Side-chain replacements in a minibinder against an Aggregatibacter positive regulator of late transcription

The surface that the binder covers is built mostly from helices, with a short stretch of loop between them. It combines aliphatic and aromatic side chains with small hydroxyl-bearing residues and a number of lysines and arginines. The target is a positive regulator of late transcription from Aggregatibacter, possibly a single domain of that protein, and the binder is a 67-residue chain with two helices. All structures and outcomes described here are a model's predictions, and none comes from an experiment.

Target sequence: MTLQAKSTQEEALPSEKIKGKYEGLIGEMFDVLINEFEKNSKTKNEALELAESTVLTIANYFGGRSFYLPNGTRLKAQIRANRIFKEFKGDNMNELTRKYSLSSPHIYAILRKQQKLRKMNQ

Starting binder sequence: NEEEDDEFDEEEDLLAIMFLDGLKERLKEFIRRESDMDPKKLEEAVDKVFDIVSEYIIKMVDILENQ

Backbone model:
Amino acid sequence: MTLQAKSTQEEALPSEKIKGKYEGLIGEMFDVLINEFEKNSKTKNEALELAESTVLTIANYFGGRSFYLPNGTRLKAQIRANRIFKEFKGDNMNELTRKYSLSSPHIYAILRKQQKLRKMNQ
Amino acid sequence: NEEEDDEFDEEEDLLAIMFLDGLKERLKEFIRRESDMDPKKLEEAVDKVFDIVSEYIIKMVDILENQ
Repeated sequence: MTLQAKSTQEEALPSEKIKGKYEGLIGEMFDVLINEFEKNSKTKNEALELAESTVLTIANYFGGRSFYLPNGTRLKAQIRANRIFKEFKGDNMNELTRKYSLSSPHIYAILRKQQKLRKMNQ
Repeated sequence: NEEEDDEFDEEEDLLAIMFLDGLKERLKEFIRRESDMDPKKLEEAVDKVFDIVSEYIIKMVDILENQ
């Protein structure tokens, strides 16, 4: 009487949705890289090969190192901190707060922390 | 929530810096080898490529955070 166990395929739908977004992002990145290489005096074929090699280099770097990948939240935060640190000029705090959706105190804390960490890493 | 302006783990943050710096150096080495650019043009190209790659890393992480 308990033969009602049916295989469920609905778990695949969320996985397939995530996979589809990733594939779209990778394709978009590939197209942007091709355009960038073409700006550097490459033919279409050369730009395609360089873009492909760039993607393979990233894949090997992420997948082939004994050095562990930082968790994604920290990686995203560090990329953002790098950009804020690079873009900060002293007189553009209002632009940074709007661009990154962060308060001024928060951006100053990021800048202070980034300076400290960079000194430790020298 | 665990935003950013807080605590943290300085070692994990340093690992993130080192990871990104290492990625940029790997890209620089590949582009130098395969494009034969002079050093200044190479640095500019690597900066552009790294910015593109970083933008898409952020987008991919955002997909994972939305679970």

Each mutant is made from the incumbent, meaning the best design so far, and is compared with it. Replacements are always in the binder.

The first mutant carries Phe30→Gln in helix 1 and scores above the starting design. The phenylalanine rests against target Ser53 and Thr54. Glutamine keeps this contact and adds hydrogen bonds to target Thr54 and Thr57, while binder Ile31 and Ser35 gain contacts with target Phe37 and Leu50, respectively. A slim, flexible side chain plausibly fits among these small polar residues more easily than a rigid ring. This mutant becomes the incumbent.

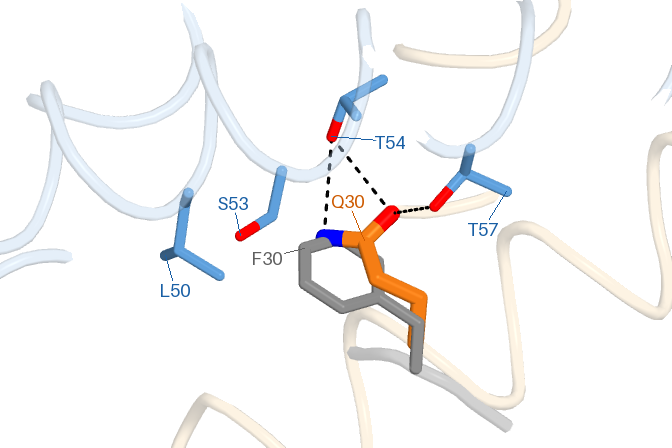
Phe30→Gln beside target Leu50, Ser53, Thr54 and Thr57, with the old side chain in gray, the new one in orange and target residues in blue. Each close-up shows one of several predicted models, with close polar atoms joined by dashes; a bond that most other predictions lack is treated as absent in the text.

With Glu10→Gln and Arg26→Asn together, the modelled interface is essentially unchanged. Position 10 gives up its salt bridge to target Lys116 but still touches Leu117. Asn26 stays against target Tyr61, loses Thr57, and no longer places a positive charge near target Arg65. The lost attraction and the relieved repulsion may cancel, or both may be minor. Neither replacement is kept.

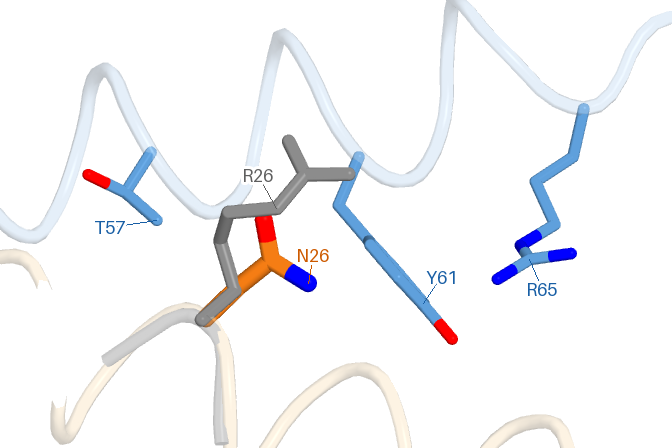
Arg26→Asn with target Thr57, Tyr61 and Arg65.

Lys28→Ala, also in helix 1, scores level with the incumbent. Neither side chain makes a lasting contact with the target, which probably explains why removing the charge matters so little. Lys28 stays.

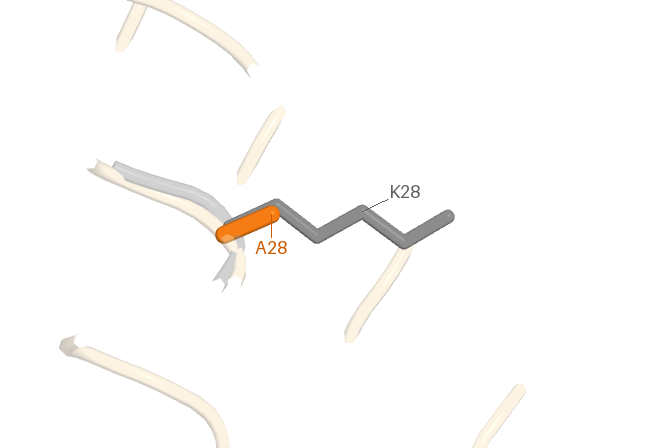
Lys28→Ala, with no target residue close enough to be drawn.

The pair Met18→Asp and Ile31→Leu is computed to be neutral and is not adopted. Met18 only grazes target Tyr61 and Asn121, and aspartate grazes Tyr61 alone. Leucine at 31 meets target Phe37 just as isoleucine does. Binder Leu27, Ser35 and Met37 lose their contacts with target Thr57, Leu50 and Asn40, respectively, at no evident cost.

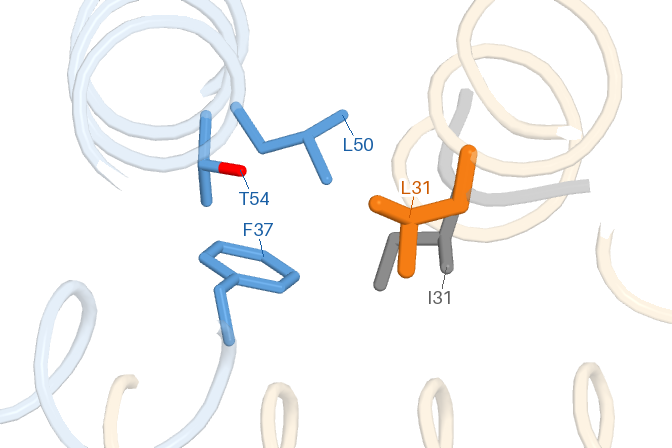
Ile31→Leu with target Phe37, Leu50 and Thr54.

Leu27→Phe makes no appreciable difference. Leucine touches target Thr57, whereas the larger ring also reaches target Thr54 and Ile58. Contacts shift along the rest of helix 1: binder Glu12 gains a hydrogen bond to target Asn71, for example, while binder Ala16 and Phe19 leave target Pro70. The site evidently has room for a ring without rewarding one, and Leu27 remains.

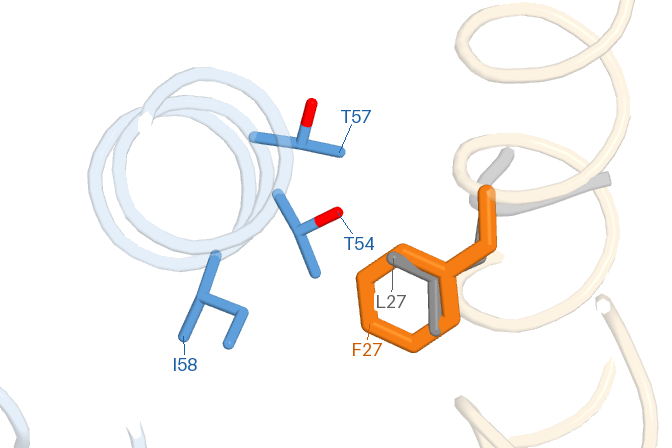
Leu27→Phe with target Thr54, Thr57 and Ile58.

Near the start of helix 1, Asp9→Pro leaves the score about where it was. Aspartate forms a salt bridge with target Arg74, and proline has no persistent partner. The bridge may be dispensable because binder Asp13 also pairs with Arg74, and proline is generally least disruptive near the beginning of a helix. The incumbent stands.

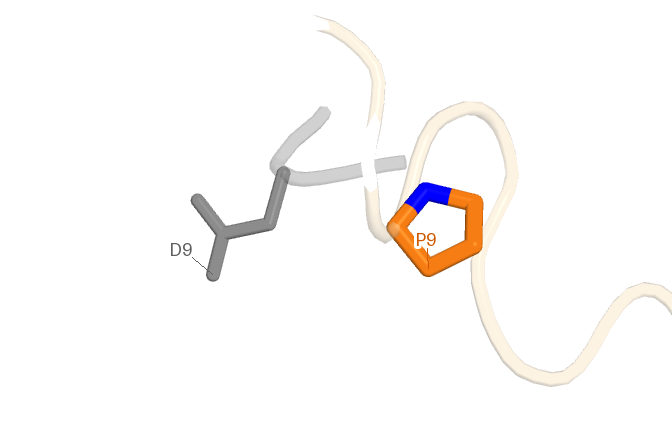
Asp9→Pro, with the old binder laid onto the new pose and no target residue near enough to be drawn.

Gln30→Met scores on a par with the incumbent. Methionine lies against target Ser53 and Thr54 but lacks the glutamine's hydrogen bonds to Thr54 and Thr57, and binder Leu27 picks up a contact with Thr54. Since a nonpolar residue does about as well, the earlier gain over phenylalanine probably owes more to shape and flexibility than to hydrogen bonding. Gln30 is retained.

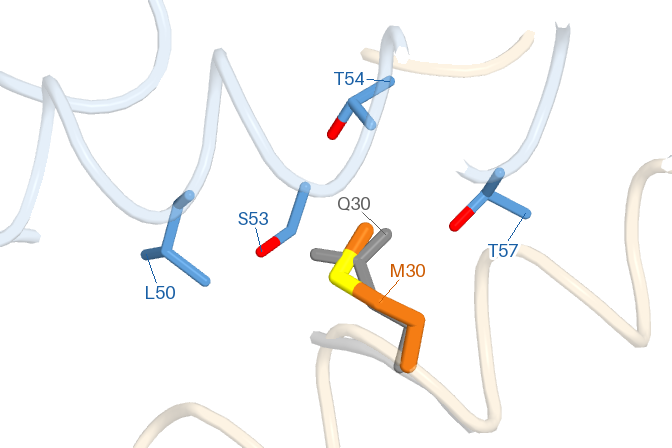
Gln30→Met with target Leu50, Ser53, Thr54 and Thr57.

For Leu20→Met, the computed effect is negligible. Leucine sits against target Leu75, Gln78 and Ile79. Methionine keeps the hydrophobic partners and loses Gln78, while binder Ala16 and Phe19 lose touch with target Pro70. Either nonpolar side chain appears able to cover this patch, and the leucine is kept.

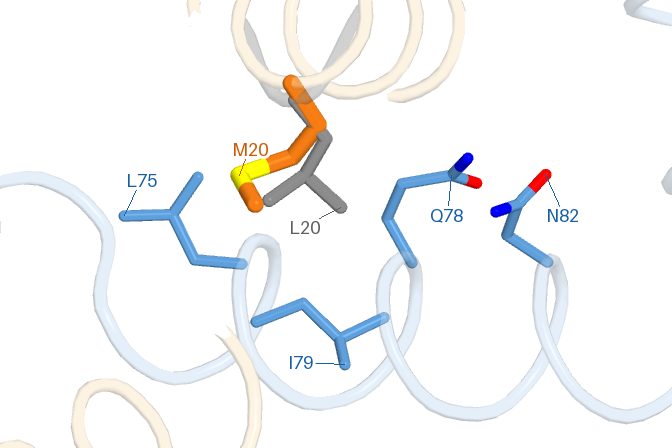
Leu20→Met with target Leu75, Gln78, Ile79 and Asn82.

In helix 2, Ile52→His neither improves nor degrades the modelled interface. Isoleucine contacts target Val32, Leu33 and Glu36. Histidine gives up Leu33 but hydrogen-bonds to Glu36, and binder Tyr56 now also reaches Val32. Where hydrophobic and acidic residues adjoin, a polar bond can apparently make up for some lost packing. The replacement is not carried forward.

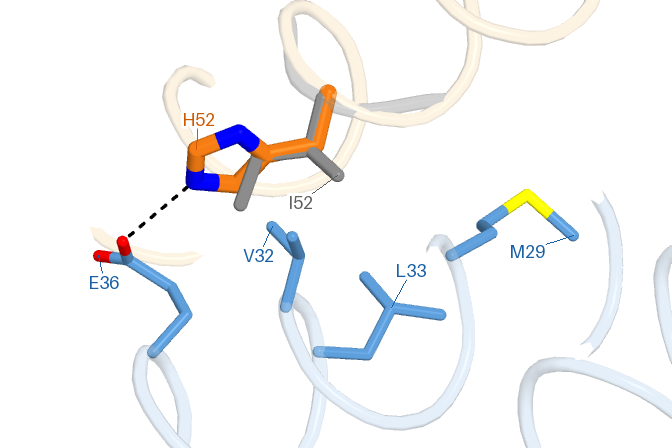
Ile52→His with target Met29, Val32, Leu33 and Glu36.

Ile58→Leu scores much the same as the incumbent, which stays in place. Both isomers lie against target Lys76 and Ile79, with only small contact changes in helix 1. Moving the branch point preserves size and hydrophobicity, and that seems to be enough here.

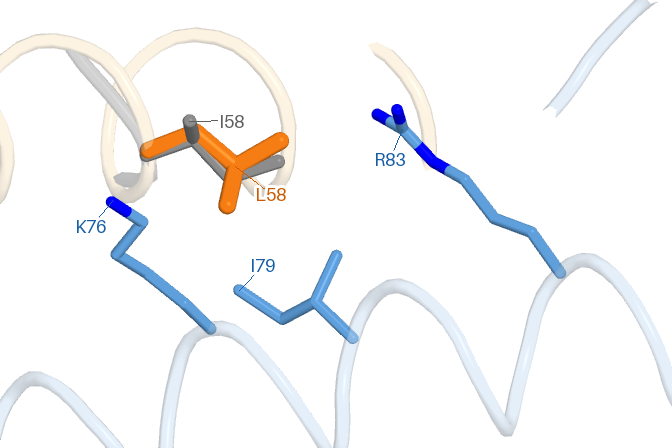
Ile58→Leu with target Lys76, Ile79 and Arg83.

The mutant bearing Arg26→Tyr is likewise computed to be neutral. Tyrosine keeps the contact with target Tyr61, drops Thr57 and removes the like charge near target Arg65, much as asparagine does. Because this replacement is made alone, it suggests more directly that the arginine's charge is no great liability. Arg26 stays.

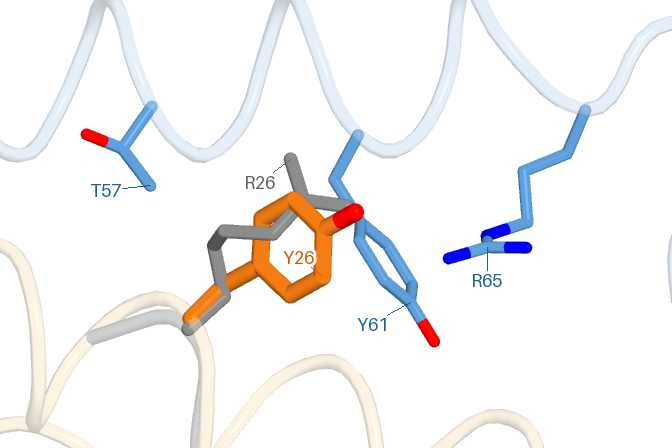
Arg26→Tyr with target Thr57, Tyr61 and Arg65.

Leu20→Lys combined with Glu34→Pro scores far below the incumbent. Position 20 loses target Leu75, Gln78 and Ile79 and brings a positive charge close to target Arg118. Proline, late in helix 1, trades the glutamate's hydrogen bond to target Ser53 for contact with Leu50. The pose shifts, and binder Glu10 loses its salt bridge to target Lys116. A charge on a hydrophobic patch and a proline that disturbs the helix are both credible causes, and this discarded mutant cannot separate them.

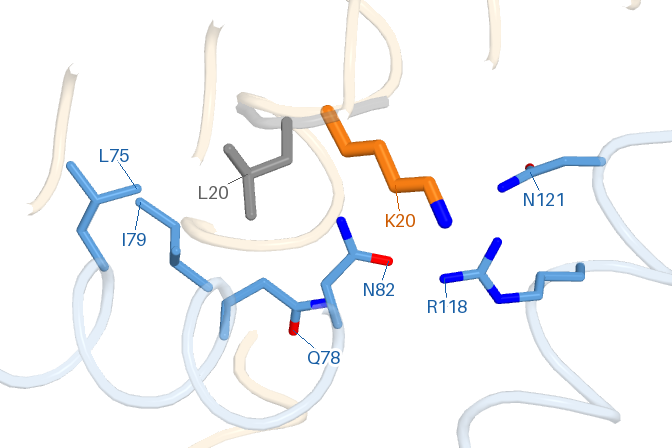
Leu20→Lys with target Leu75, Gln78, Ile79 and Arg118 among the residues drawn.

When Glu10→Asp and Ile17→Leu are introduced together, the modelled interface improves. Glu10 pairs with target Lys116 and touches Leu117; the shorter aspartate leaves Leu117 but forms salt bridges with both Lys113 and Lys116. Leu17 keeps the isoleucine's contacts with target Gln78 and Leu117 and extends to Asn121. Both replacements preserve the chemistry while altering the reach, which may give a closer fit to the target's C-terminal helix, although neither can be credited alone. This mutant is the new incumbent.

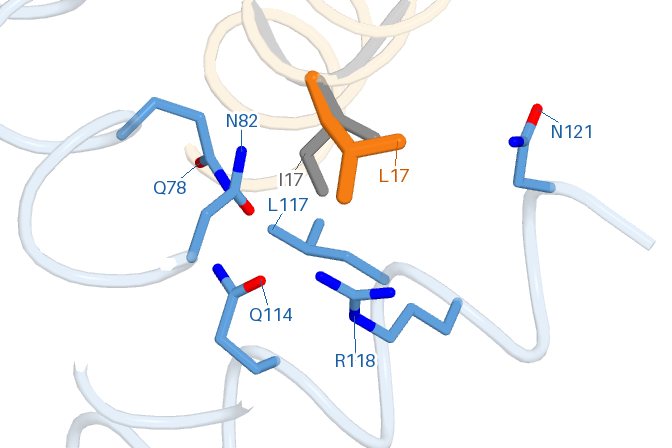
Ile17→Leu with target Gln78, Leu117 and Asn121 among the residues drawn.

Leu23→Ile with Glu34→Leu is computed to be unfavorable, and both are dropped. Isoleucine still touches target Ile58 and Tyr61, but the backbone hydrogen bonds to Tyr61 from binder positions 23 and 19 disappear. Leu34 lies against target Glu49 and Leu50 in place of bonding to Ser53, and binder Gln30 switches its hydrogen bond from Thr54 to Ser53. Branching close to the backbone may unsettle the fit around Tyr61. However, both mutants that replace Glu34 fare poorly, so its loss could also be responsible.

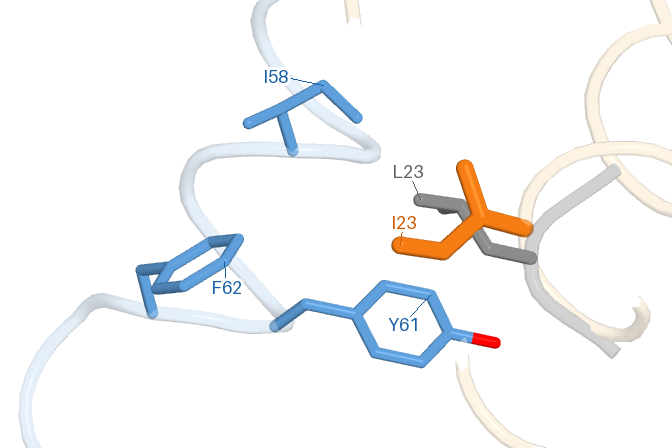
Leu23→Ile with target Ile58, Tyr61 and Phe62.

With Val49→Phe in helix 2, the modelled interface deteriorates sharply. Valine sits against target Leu33 and Phe37, whereas phenylalanine loses Leu33 and meets Glu36 and Phe37. Farther along the helix, target Glu28 loses both its hydrogen bond with binder Tyr56 and its salt bridge with binder Lys59. The likeliest reading is that the ring is too bulky for the space that valine fills. Val49 is kept.

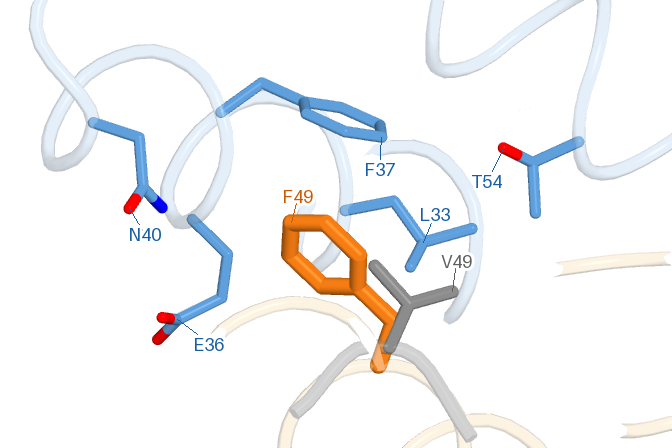
Val49→Phe with target Leu33, Glu36, Phe37, Asn40 and Thr54.

Lys41→Ile gives a score close to the incumbent's and is not taken up. Either side chain only brushes target Asn40. The bonds from binder Tyr56 and Lys59 to target Glu28 vanish here too, without penalty, so their loss alone is unlikely to explain the result for Val49→Phe.

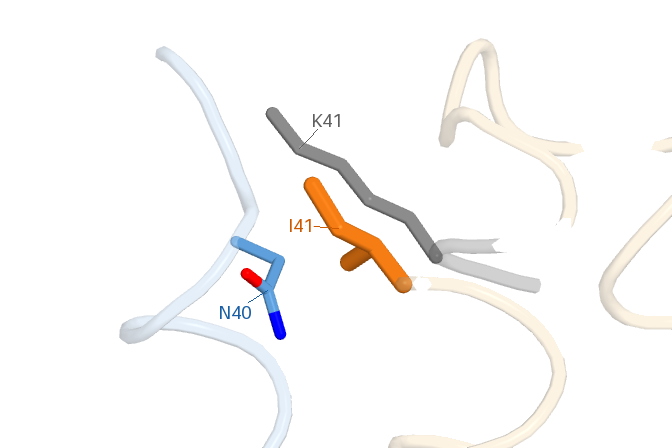
Lys41→Ile with target Asn40.

Glu65→Gln, near the end of helix 2, has no discernible effect on the score. Glutamate hydrogen-bonds to target Thr73, including its backbone, and forms a salt bridge with Lys76. Glutamine loses the backbone bond but hydrogen-bonds to both residues, and binder Gln67 leaves target Ile18. A neutral polar group seems sufficient, perhaps because binder Asp62 also pairs with Lys76. Glu65 remains.

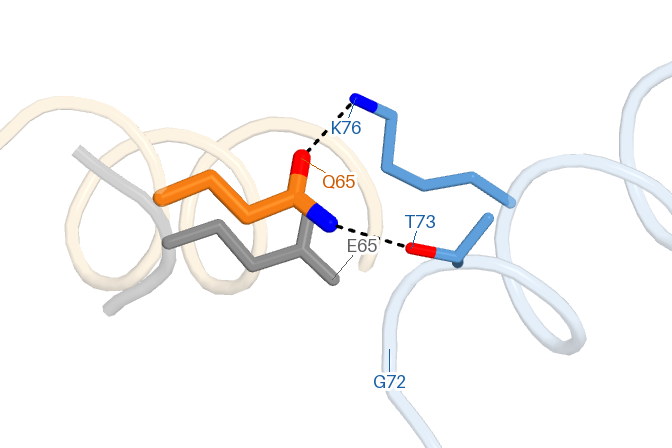
Glu65→Gln with target Gly72, Thr73 and Lys76.

The best design overall carries Glu10→Asp, Ile17→Leu and Phe30→Gln. It scores far above the starting design, and its interface is predicted with confidence.

Final binder sequence: NEEEDDEFDDEEDLLALMFLDGLKERLKEQIRRESDMDPKKLEEAVDKVFDIVSEYIIKMVDILENQ

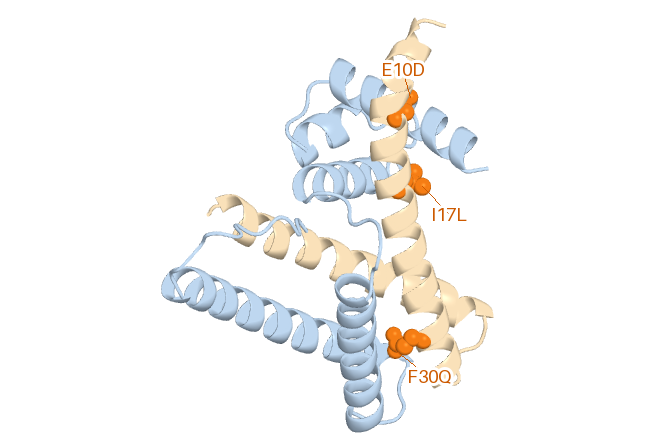
The final complex, with the target in pale blue, the binder in pale orange and the side chains that differ from the start as orange spheres.

Against this target, the predictions favor a hydrophobic center with closely fitting side chains. Binder Phe19, Leu20, Leu23 and Ile57 cover target Tyr61, Phe62, Leu75 and Ile79, while binder Tyr56, Met60 and Ile63 gather around target Leu25. Of these, only positions 20 and 23 are varied, so the importance of the others is inferred from contacts. Position 20 accepts leucine or methionine. The clearest preferences are for a small hydrophobic residue at 49, facing target Leu33 and Phe37, and a flexible, non-aromatic one at 30, facing target Ser53 and Thr54. Aspartate at 10, beside target Lys113 and Lys116, and leucine at 17, beside Leu117 and Asn121, are favored as a pair.

Binder positions 9, 18, 26, 27, 28, 31, 41, 52, 58 and 65 tolerate the replacements tried, and extra contacts do not by themselves raise the score. The predictions argue against a bulky ring at 49 or 30, against lysine at 20 combined with proline at 34, and against isoleucine at 23 combined with leucine at 34. Keeping Leu20, Leu23 and Glu34 is therefore the cautious choice.